Interviewer: The target is bacterial thioredoxin: MAKFGELISAEKPVLIDFYTDYNDTESTIGTLRNVAAALGDKAKVIKIDIKKNEMLADALRVKGNPTFMIYKNGEMKWRQTGFQDANTLIGLVQQYV

The starting nanobody, numbered sequentially along its chain, is: EVQLVESGGGVVQPGGSLRLSCAASGFTVSSSVMYWYRQAAGIERELIASISSGGNIYYVKSVKGRFTISRDNSENTMYLQMNSLRAEDTGLYYCAKPESDGIEIFNPNSKPIGYWGQGTLVTVSS

Co-folded model of the target and the binder:
Amino acid sequence: MAKFGELISAEKPVLIDFYTDYNDTESTIGTLRNVAAALGDKAKVIKIDIKKNEMLADALRVKGNPTFMIYKNGEMKWRQTGFQDANTLIGLVQQYV
Amino acid sequence: EVQLVESGGGVVQPGGSLRLSCAASGFTVSSSVMYWYRQAAGIERELIASISSGGNIYYVKSVKGRFTISRDNSENTMYLQMNSLRAEDTGLYYCAKPESDGIEIFNPNSKPIGYWGQGTLVTVSS
Repeated sequence: MAKFGELISAEKPVLIDFYTDYNDTESTIGTLRNVAAALGDKAKVIKIDIKKNEMLADALRVKGNPTFMIYKNGEMKWRQTGFQDANTLIGLVQQYV
Repeated sequence: EVQLVESGGGVVQPGGSLRLSCAASGFTVSSSVMYWYRQAAGIERELIASISSGGNIYYVKSVKGRFTISRDNSENTMYLQMNSLRAEDTGLYYCAKPESDGIEIFNPNSKPIGYWGQGTLVTVSS
């Protein structure tokens, strides 16, 4: 809880991928690496394991995986359940840079 | 106190094999995602393989099919079996884990925030 609050309070946008073991694949990891590389120091890119963070996932009503969220200054700006490609995620996060 | 210690590096001919070990203390290797990175001279560290707490494995394209990541919970150790080694595999090999279990930060152009070993040198030369 406190750690999550600190992460999303950043002035830079934070992209979060809520995932489970089933969706923690080479393709998913590669997508997040590409997004992080493209955004540089302009944004944080974070992955959160739902099973190790069940109370948080429940509080945020994470129903499916992956679920992506963008936060800025402690406020959720966008969320979507389902796979997203790197170019889509990059474009979305750049709106809040 | 979390500590990671790599071993098993050495000098090997092209086409040869080496097995690297990452001995862990202060946590259980199966409780965290763990990584292998390598660093060639003049290049930033690069991720080469990972294994999640649930056992899901990722390899970068350049090592897929040649390298195998595994772990042994009874010895609290992660391994990297490296086969069909090439000259471009030469470098320092590091194991790493993130600072927090279940939350991983993918900050660009930087090493993951967390714990790292000191590295073990692999030299592939004829």

All structures and binding outcomes here are computed, not measured.

What does E to L at position 104 of the binder do to the strength of the complex?

Designer: It is predicted to weaken it. In CDR3, E104 pairs its backbone with target strand residue K47, lies against it and forms a salt bridge with it. The leucine mutant has no reliable pose, possibly because the charge is gone. E104 stays.

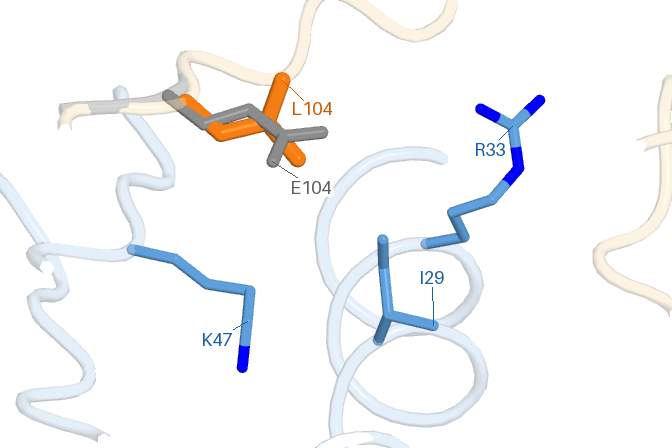
E to L at position 104, with the old side chain gray, the new one orange and target I29, R33 and K47 blue. In every panel, a dashed line is a polar contact in that particular model; some don't hold up in repeat predictions, and the text doesn't count them.

Interviewer: Tell me what F to V at position 106 does to affinity for the target.

Designer: It leaves predicted affinity about unchanged. F106, in CDR3, touches target I29, L32, R33, V45 and K47. Valine trades I29 for I46 and keeps the backbone hydrogen bond with V45, so a smaller hydrophobic group seems adequate. The parent sequence keeps F106.

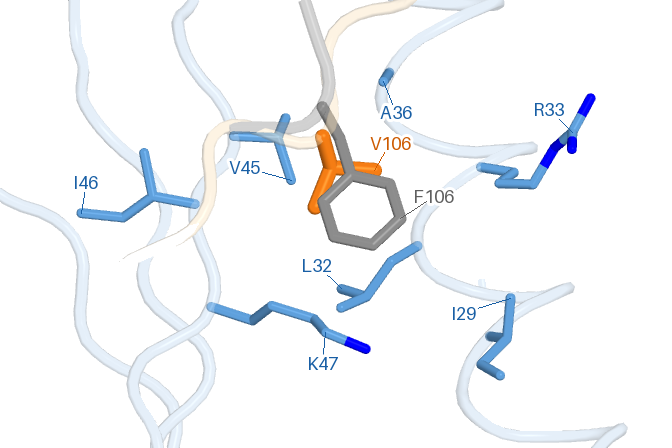
F to V at position 106, with target I29, L32, R33, V45, I46 and K47.

Interviewer: Describe the change in predicted affinity from F to Q at position 106.

Designer: It falls, and the mutant cannot be placed with confidence. Polar glutamine probably suits this largely hydrophobic patch less than phenylalanine or valine does.

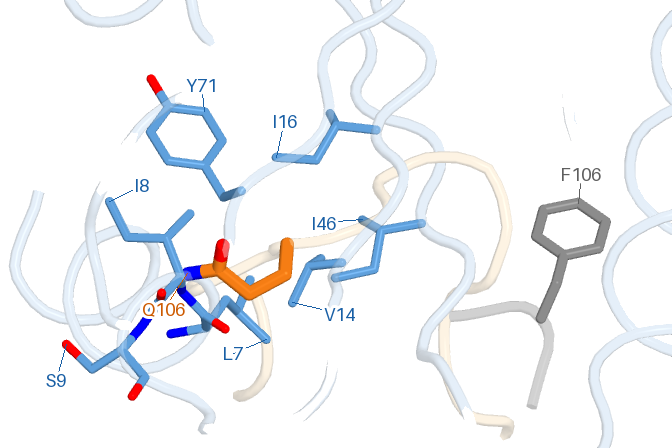
F to Q at position 106, overlaid on the parent's pose, with target L7, V14, I16 and I46.

Interviewer: What does Y to H at position 58 do to the complex?

Designer: It weakens the modelled complex. Y58, in CDR2, rests against target helix residue I29. Histidine yields no dependable pose, perhaps because its smaller, more polar ring covers isoleucine poorly.

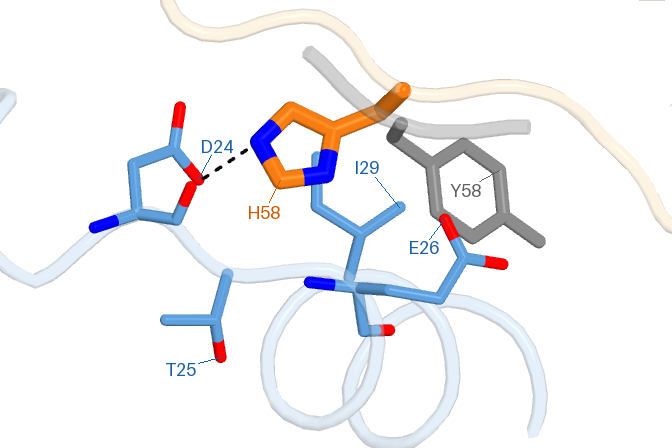
Y to H at position 58, with target D24, T25, E26 and I29.

Interviewer: Tell me what S to G at position 110 does to affinity.

Designer: It raises predicted affinity greatly, and this mutant becomes the parent sequence. S110, in CDR3, has no steady contact, while glycine just grazes target R33, A36 and A37. Binder E104 gains a hydrogen bond to target Y19, binder I105 meets target I46, and binder P108 exchanges target A36 for D41. The E104 salt bridge is lost, as is F106's contact with target L32. Glycine's flexibility may let the loop settle differently.

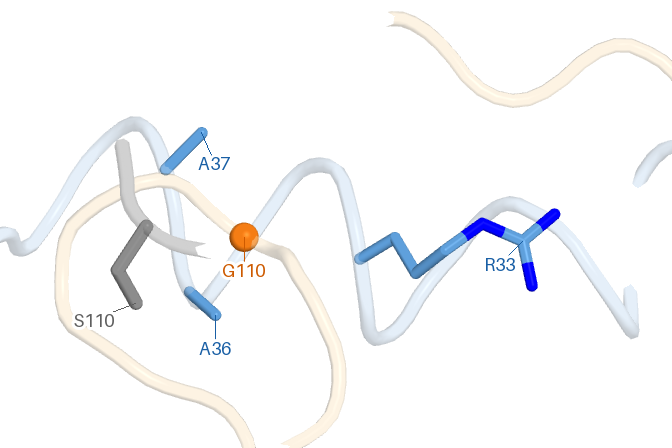
S to G at position 110, with the old binder overlaid on the new pose beside target R33, A36 and A37.

Interviewer: How does predicted affinity change with S to Y at position 52?

Designer: It holds steady. In CDR2, serine hydrogen bonds to target D21, whereas tyrosine lies against target Y19 and I29 and hydrogen bonds to K47. The exchange appears even, and S52 stays.

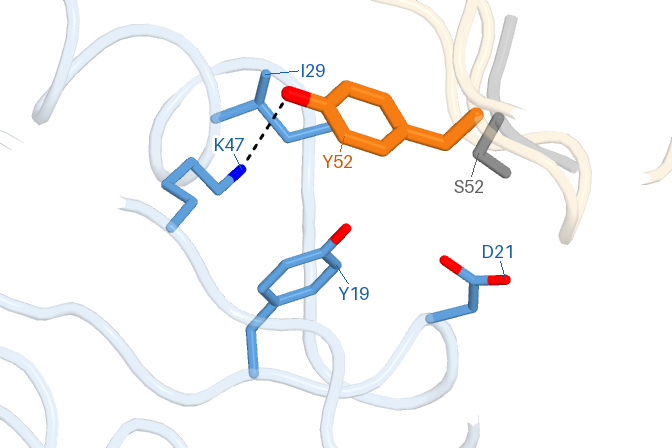
S to Y at position 52, with target Y19, D21, I29 and K47.

Interviewer: What does G to M at position 102 do to the strength of the complex?

Designer: It is predicted to weaken it sharply. The backbone of G102, in CDR3, hydrogen bonds to target N53 and the backbone of target D49. Methionine gives no trustworthy pose, suggesting that a side chain hinders this close approach.

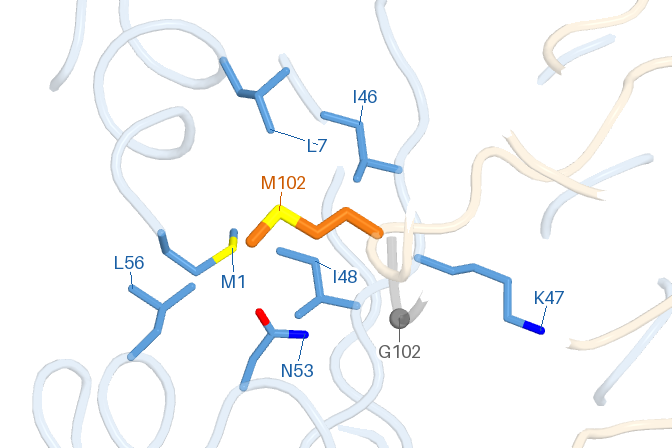
G to M at position 102, overlaid on the parent's pose, with target I46, K47, I48 and N53.

Interviewer: Tell me what G to Y at position 102 does to affinity.

Designer: It lowers predicted affinity greatly. Again no convincing pose emerges, so a bulky ring may likewise strain the arrangement that glycine allows.

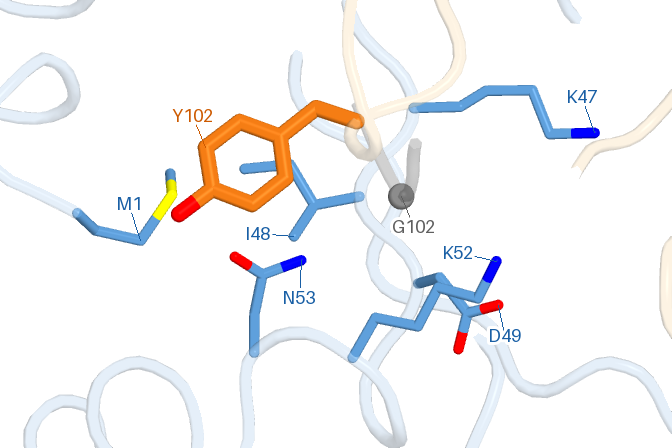
G to Y at position 102, overlaid on the parent's pose, with target D49, K52 and N53.

Interviewer: Describe the change in predicted affinity from N to D at position 107.

Designer: It rises, and D107 joins the parent sequence. This CDR3 residue only brushes target A36 before and after, so the contacts do not explain the gain. With shape nearly conserved, the added negative charge is a possible cause.

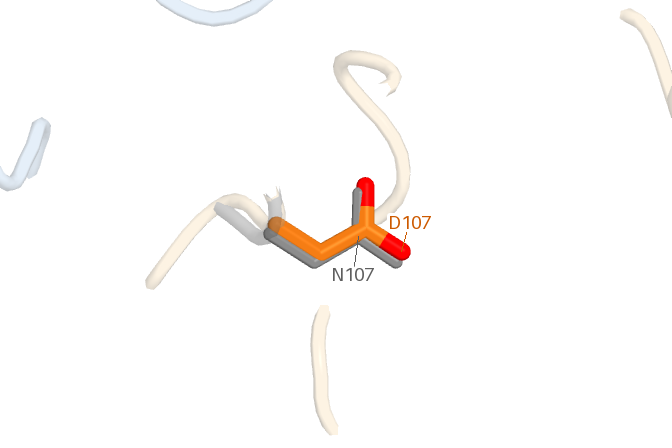
N to D at position 107, with no target residue near enough to draw.

Interviewer: What does G to Q at position 102 do to the complex?

Designer: It weakens the modelled complex greatly. Glutamine keeps both backbone hydrogen bonds and also touches target K52, but binder E104 loses target Y19 and binder I105 loses target I46. The side chain may displace the loop, at a cost that new contacts from binder D101 and I103 do not repay.

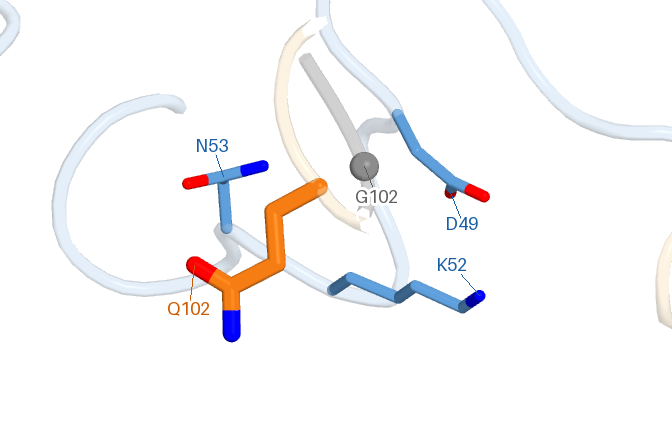
G to Q at position 102, with target D49, K52 and N53.

Interviewer: Tell me what P to F at position 108 does to affinity.

Designer: It leaves expected affinity much the same. Either residue at this CDR3 position sits against target loop residues G40 and D41, and binder F106 loses target R33. The aromatic ring finds no new partner, and the mutation is not kept.

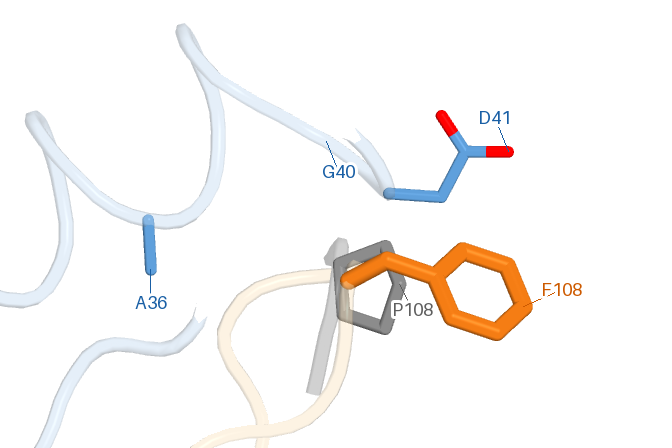
P to F at position 108, with target A36, G40 and D41.

Interviewer: How does predicted affinity respond to E to Q at position 104?

Designer: It falls steeply. Glutamate hydrogen bonds to target Y19 and pairs backbones with target K47, while the glutamine mutant has no reliable placement. Their shapes are similar, so charge seems to matter even without a modelled salt bridge.

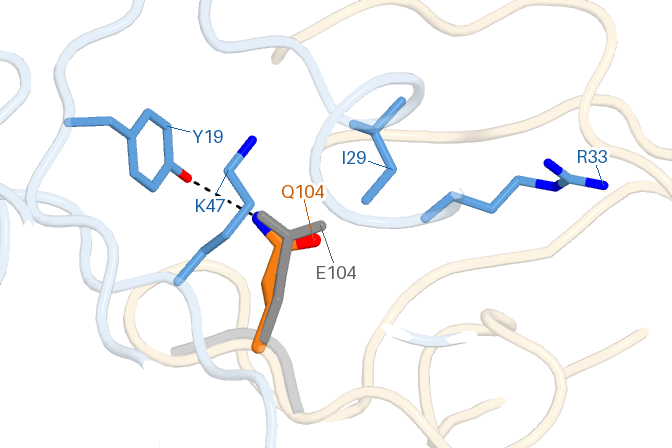
E to Q at position 104, with target Y19, I29, R33 and K47.

Interviewer: What does P to K at position 108 do to the strength of the complex?

Designer: It is predicted to strengthen it, and K108 enters the parent sequence. Like proline, lysine lies against target G40 and D41. Its positive charge may complement D41, though no salt bridge appears. Binder F106 gains target I29, while binder N56 loses its bond to target D21, and binder Y58 and K64 lose target E26.

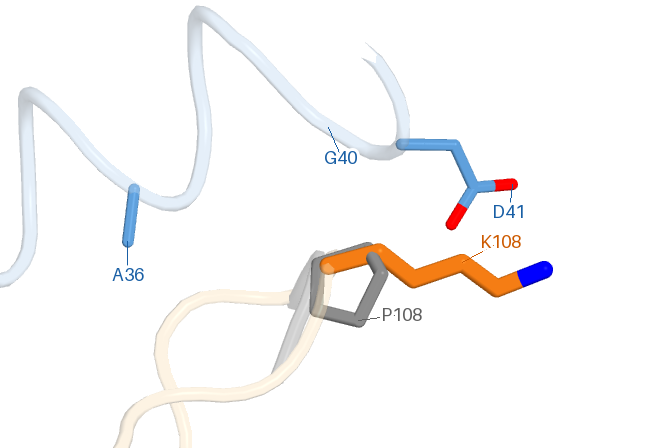
P to K at position 108, with target A36, G40 and D41.

Interviewer: Tell me what E to F at position 104 does to affinity.

Designer: It lowers predicted affinity sharply and leaves the pose uncertain. Phenylalanine offers neither a hydrogen bond to target Y19 nor a negative charge beside target K47, which probably accounts for the loss.

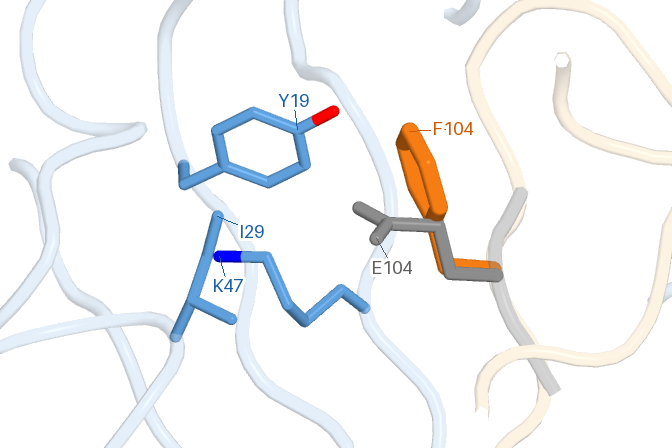
E to F at position 104, with target Y19, I29 and K47.

Interviewer: Describe the change in predicted affinity from E to Q at position 104, now that the binder carries K108.

Designer: It falls steeply again. This time glutamine keeps the hydrogen bonds to target Y19 and the K47 backbone, but no longer nestles against K47, and binder F106 loses target I29. Those hydrogen bonds seem insufficient without the charge.

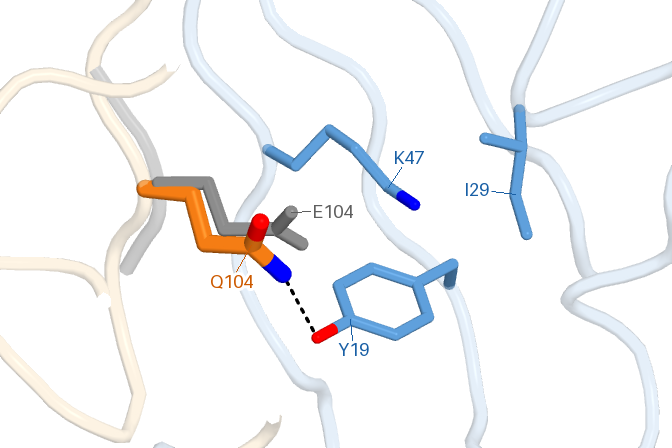
E to Q at position 104, with target Y19, I29 and K47.

Interviewer: What does G to Y at position 102 do to the complex in this parent sequence?

Designer: It weakens the predicted complex greatly. Tyrosine touches target K52 and keeps the bond to N53, but the backbone pairing with D49 breaks. Despite new contacts elsewhere, binder E104 also loses its bond to target Y19 and its packing against K47, consistent with a displaced loop.

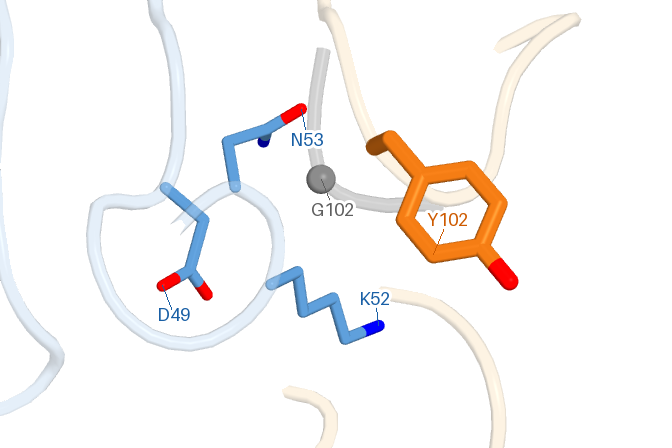
G to Y at position 102, with target D49, K52 and N53.

Interviewer: Tell me what F to W at position 106 does to affinity.

Designer: It lowers computed affinity. Tryptophan retains the contacts with target V45 and K47 but loses I29. The larger ring may fit less well between the target's strand and helix.

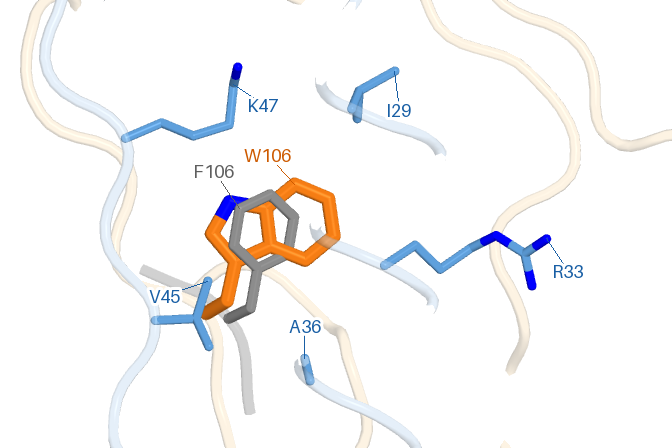
F to W at position 106, with target I29, R33, A36, V45 and K47.

Interviewer: How does predicted affinity change with D to I at position 107?

Designer: It falls. Aspartate skims target A36, and isoleucine has no lasting contact. Binder E104 loses target Y19 and binder F106 loses target I29, although binder N56 and K64 gain polar contacts. The effect is probably indirect, through charge or loop shape.

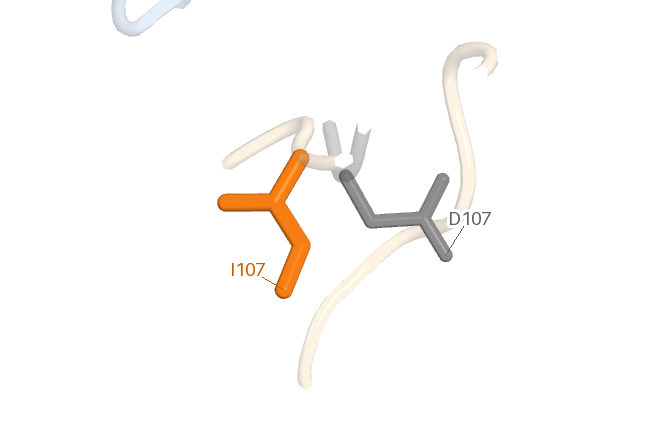
D to I at position 107, with no target residue near enough to draw.

Interviewer: What does G to R at position 102 do to the strength of the complex?

Designer: It is predicted to weaken it, so glycine stays. Arginine keeps both backbone bonds and adds packing and hydrogen bonds with target K52 and N53. Yet binder E104 loses its bond to target Y19 and its packing against K47, and binder F106 loses target I29. Local gains again seem to come at the expense of the rest of the loop.

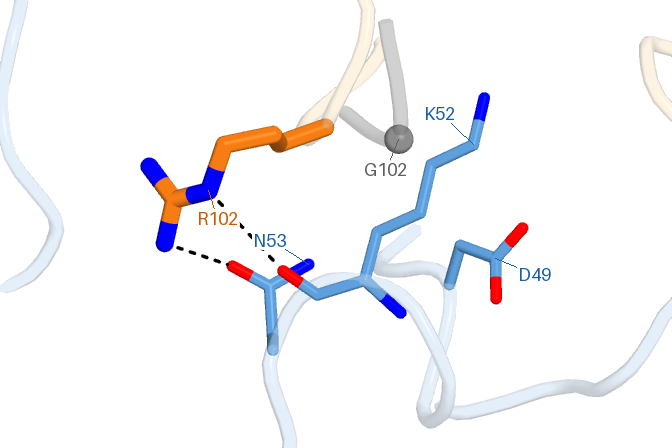
G to R at position 102, with target D49, K52 and N53.

Interviewer: Which variant ranks highest overall?

Designer: The one combining S to G at position 110, N to D at position 107 and P to K at position 108. Its predicted binding is far better than the start's, and its interface is modelled with confidence. Its sequence is: EVQLVESGGGVVQPGGSLRLSCAASGFTVSSSVMYWYRQAAGIERELIASISSGGNIYYVKSVKGRFTISRDNSENTMYLQMNSLRAEDTGLYYCAKPESDGIEIFDKNGKPIGYWGQGTLVTVSS

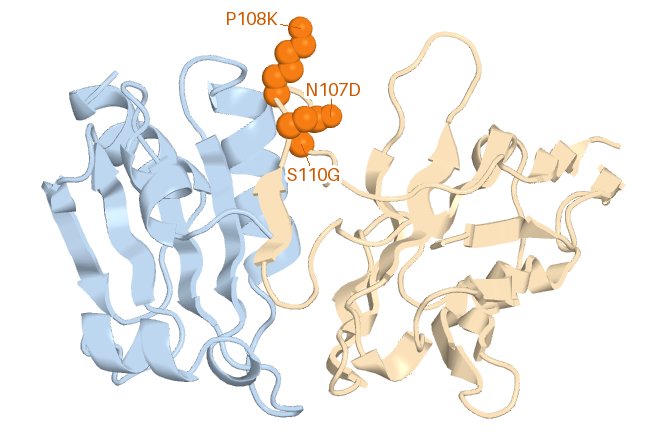
The whole final complex, with the target pale blue, the binder pale orange and the side chains that differ from the start as orange spheres.

Interviewer: What does this target want from a binder?

Designer: The predictions favor a CDR3 that runs along the target's strand, with binder positions 102, 104 and 106 pairing backbones with target D49, K47 and V45, and binder I105 resting on target I46. They favor glycine at 102, glutamate at 104 beside target Y19 and K47, and a hydrophobic side chain at 106, where valine matches phenylalanine in the starting design.

Further along the loop, they prefer aspartate at 107, lysine at 108 near target D41, and glycine at 110, which brings the largest gain despite hardly any direct contact. Outside CDR3, binder Y35, L47 and Y58 cover target I29, and tyrosine fares better than histidine at 58. Binder position 52 accepts serine or tyrosine.

The predictions disfavor large side chains at 102, even those that add contacts, along with uncharged replacements at 104, glutamine or tryptophan at 106, and isoleucine at 107.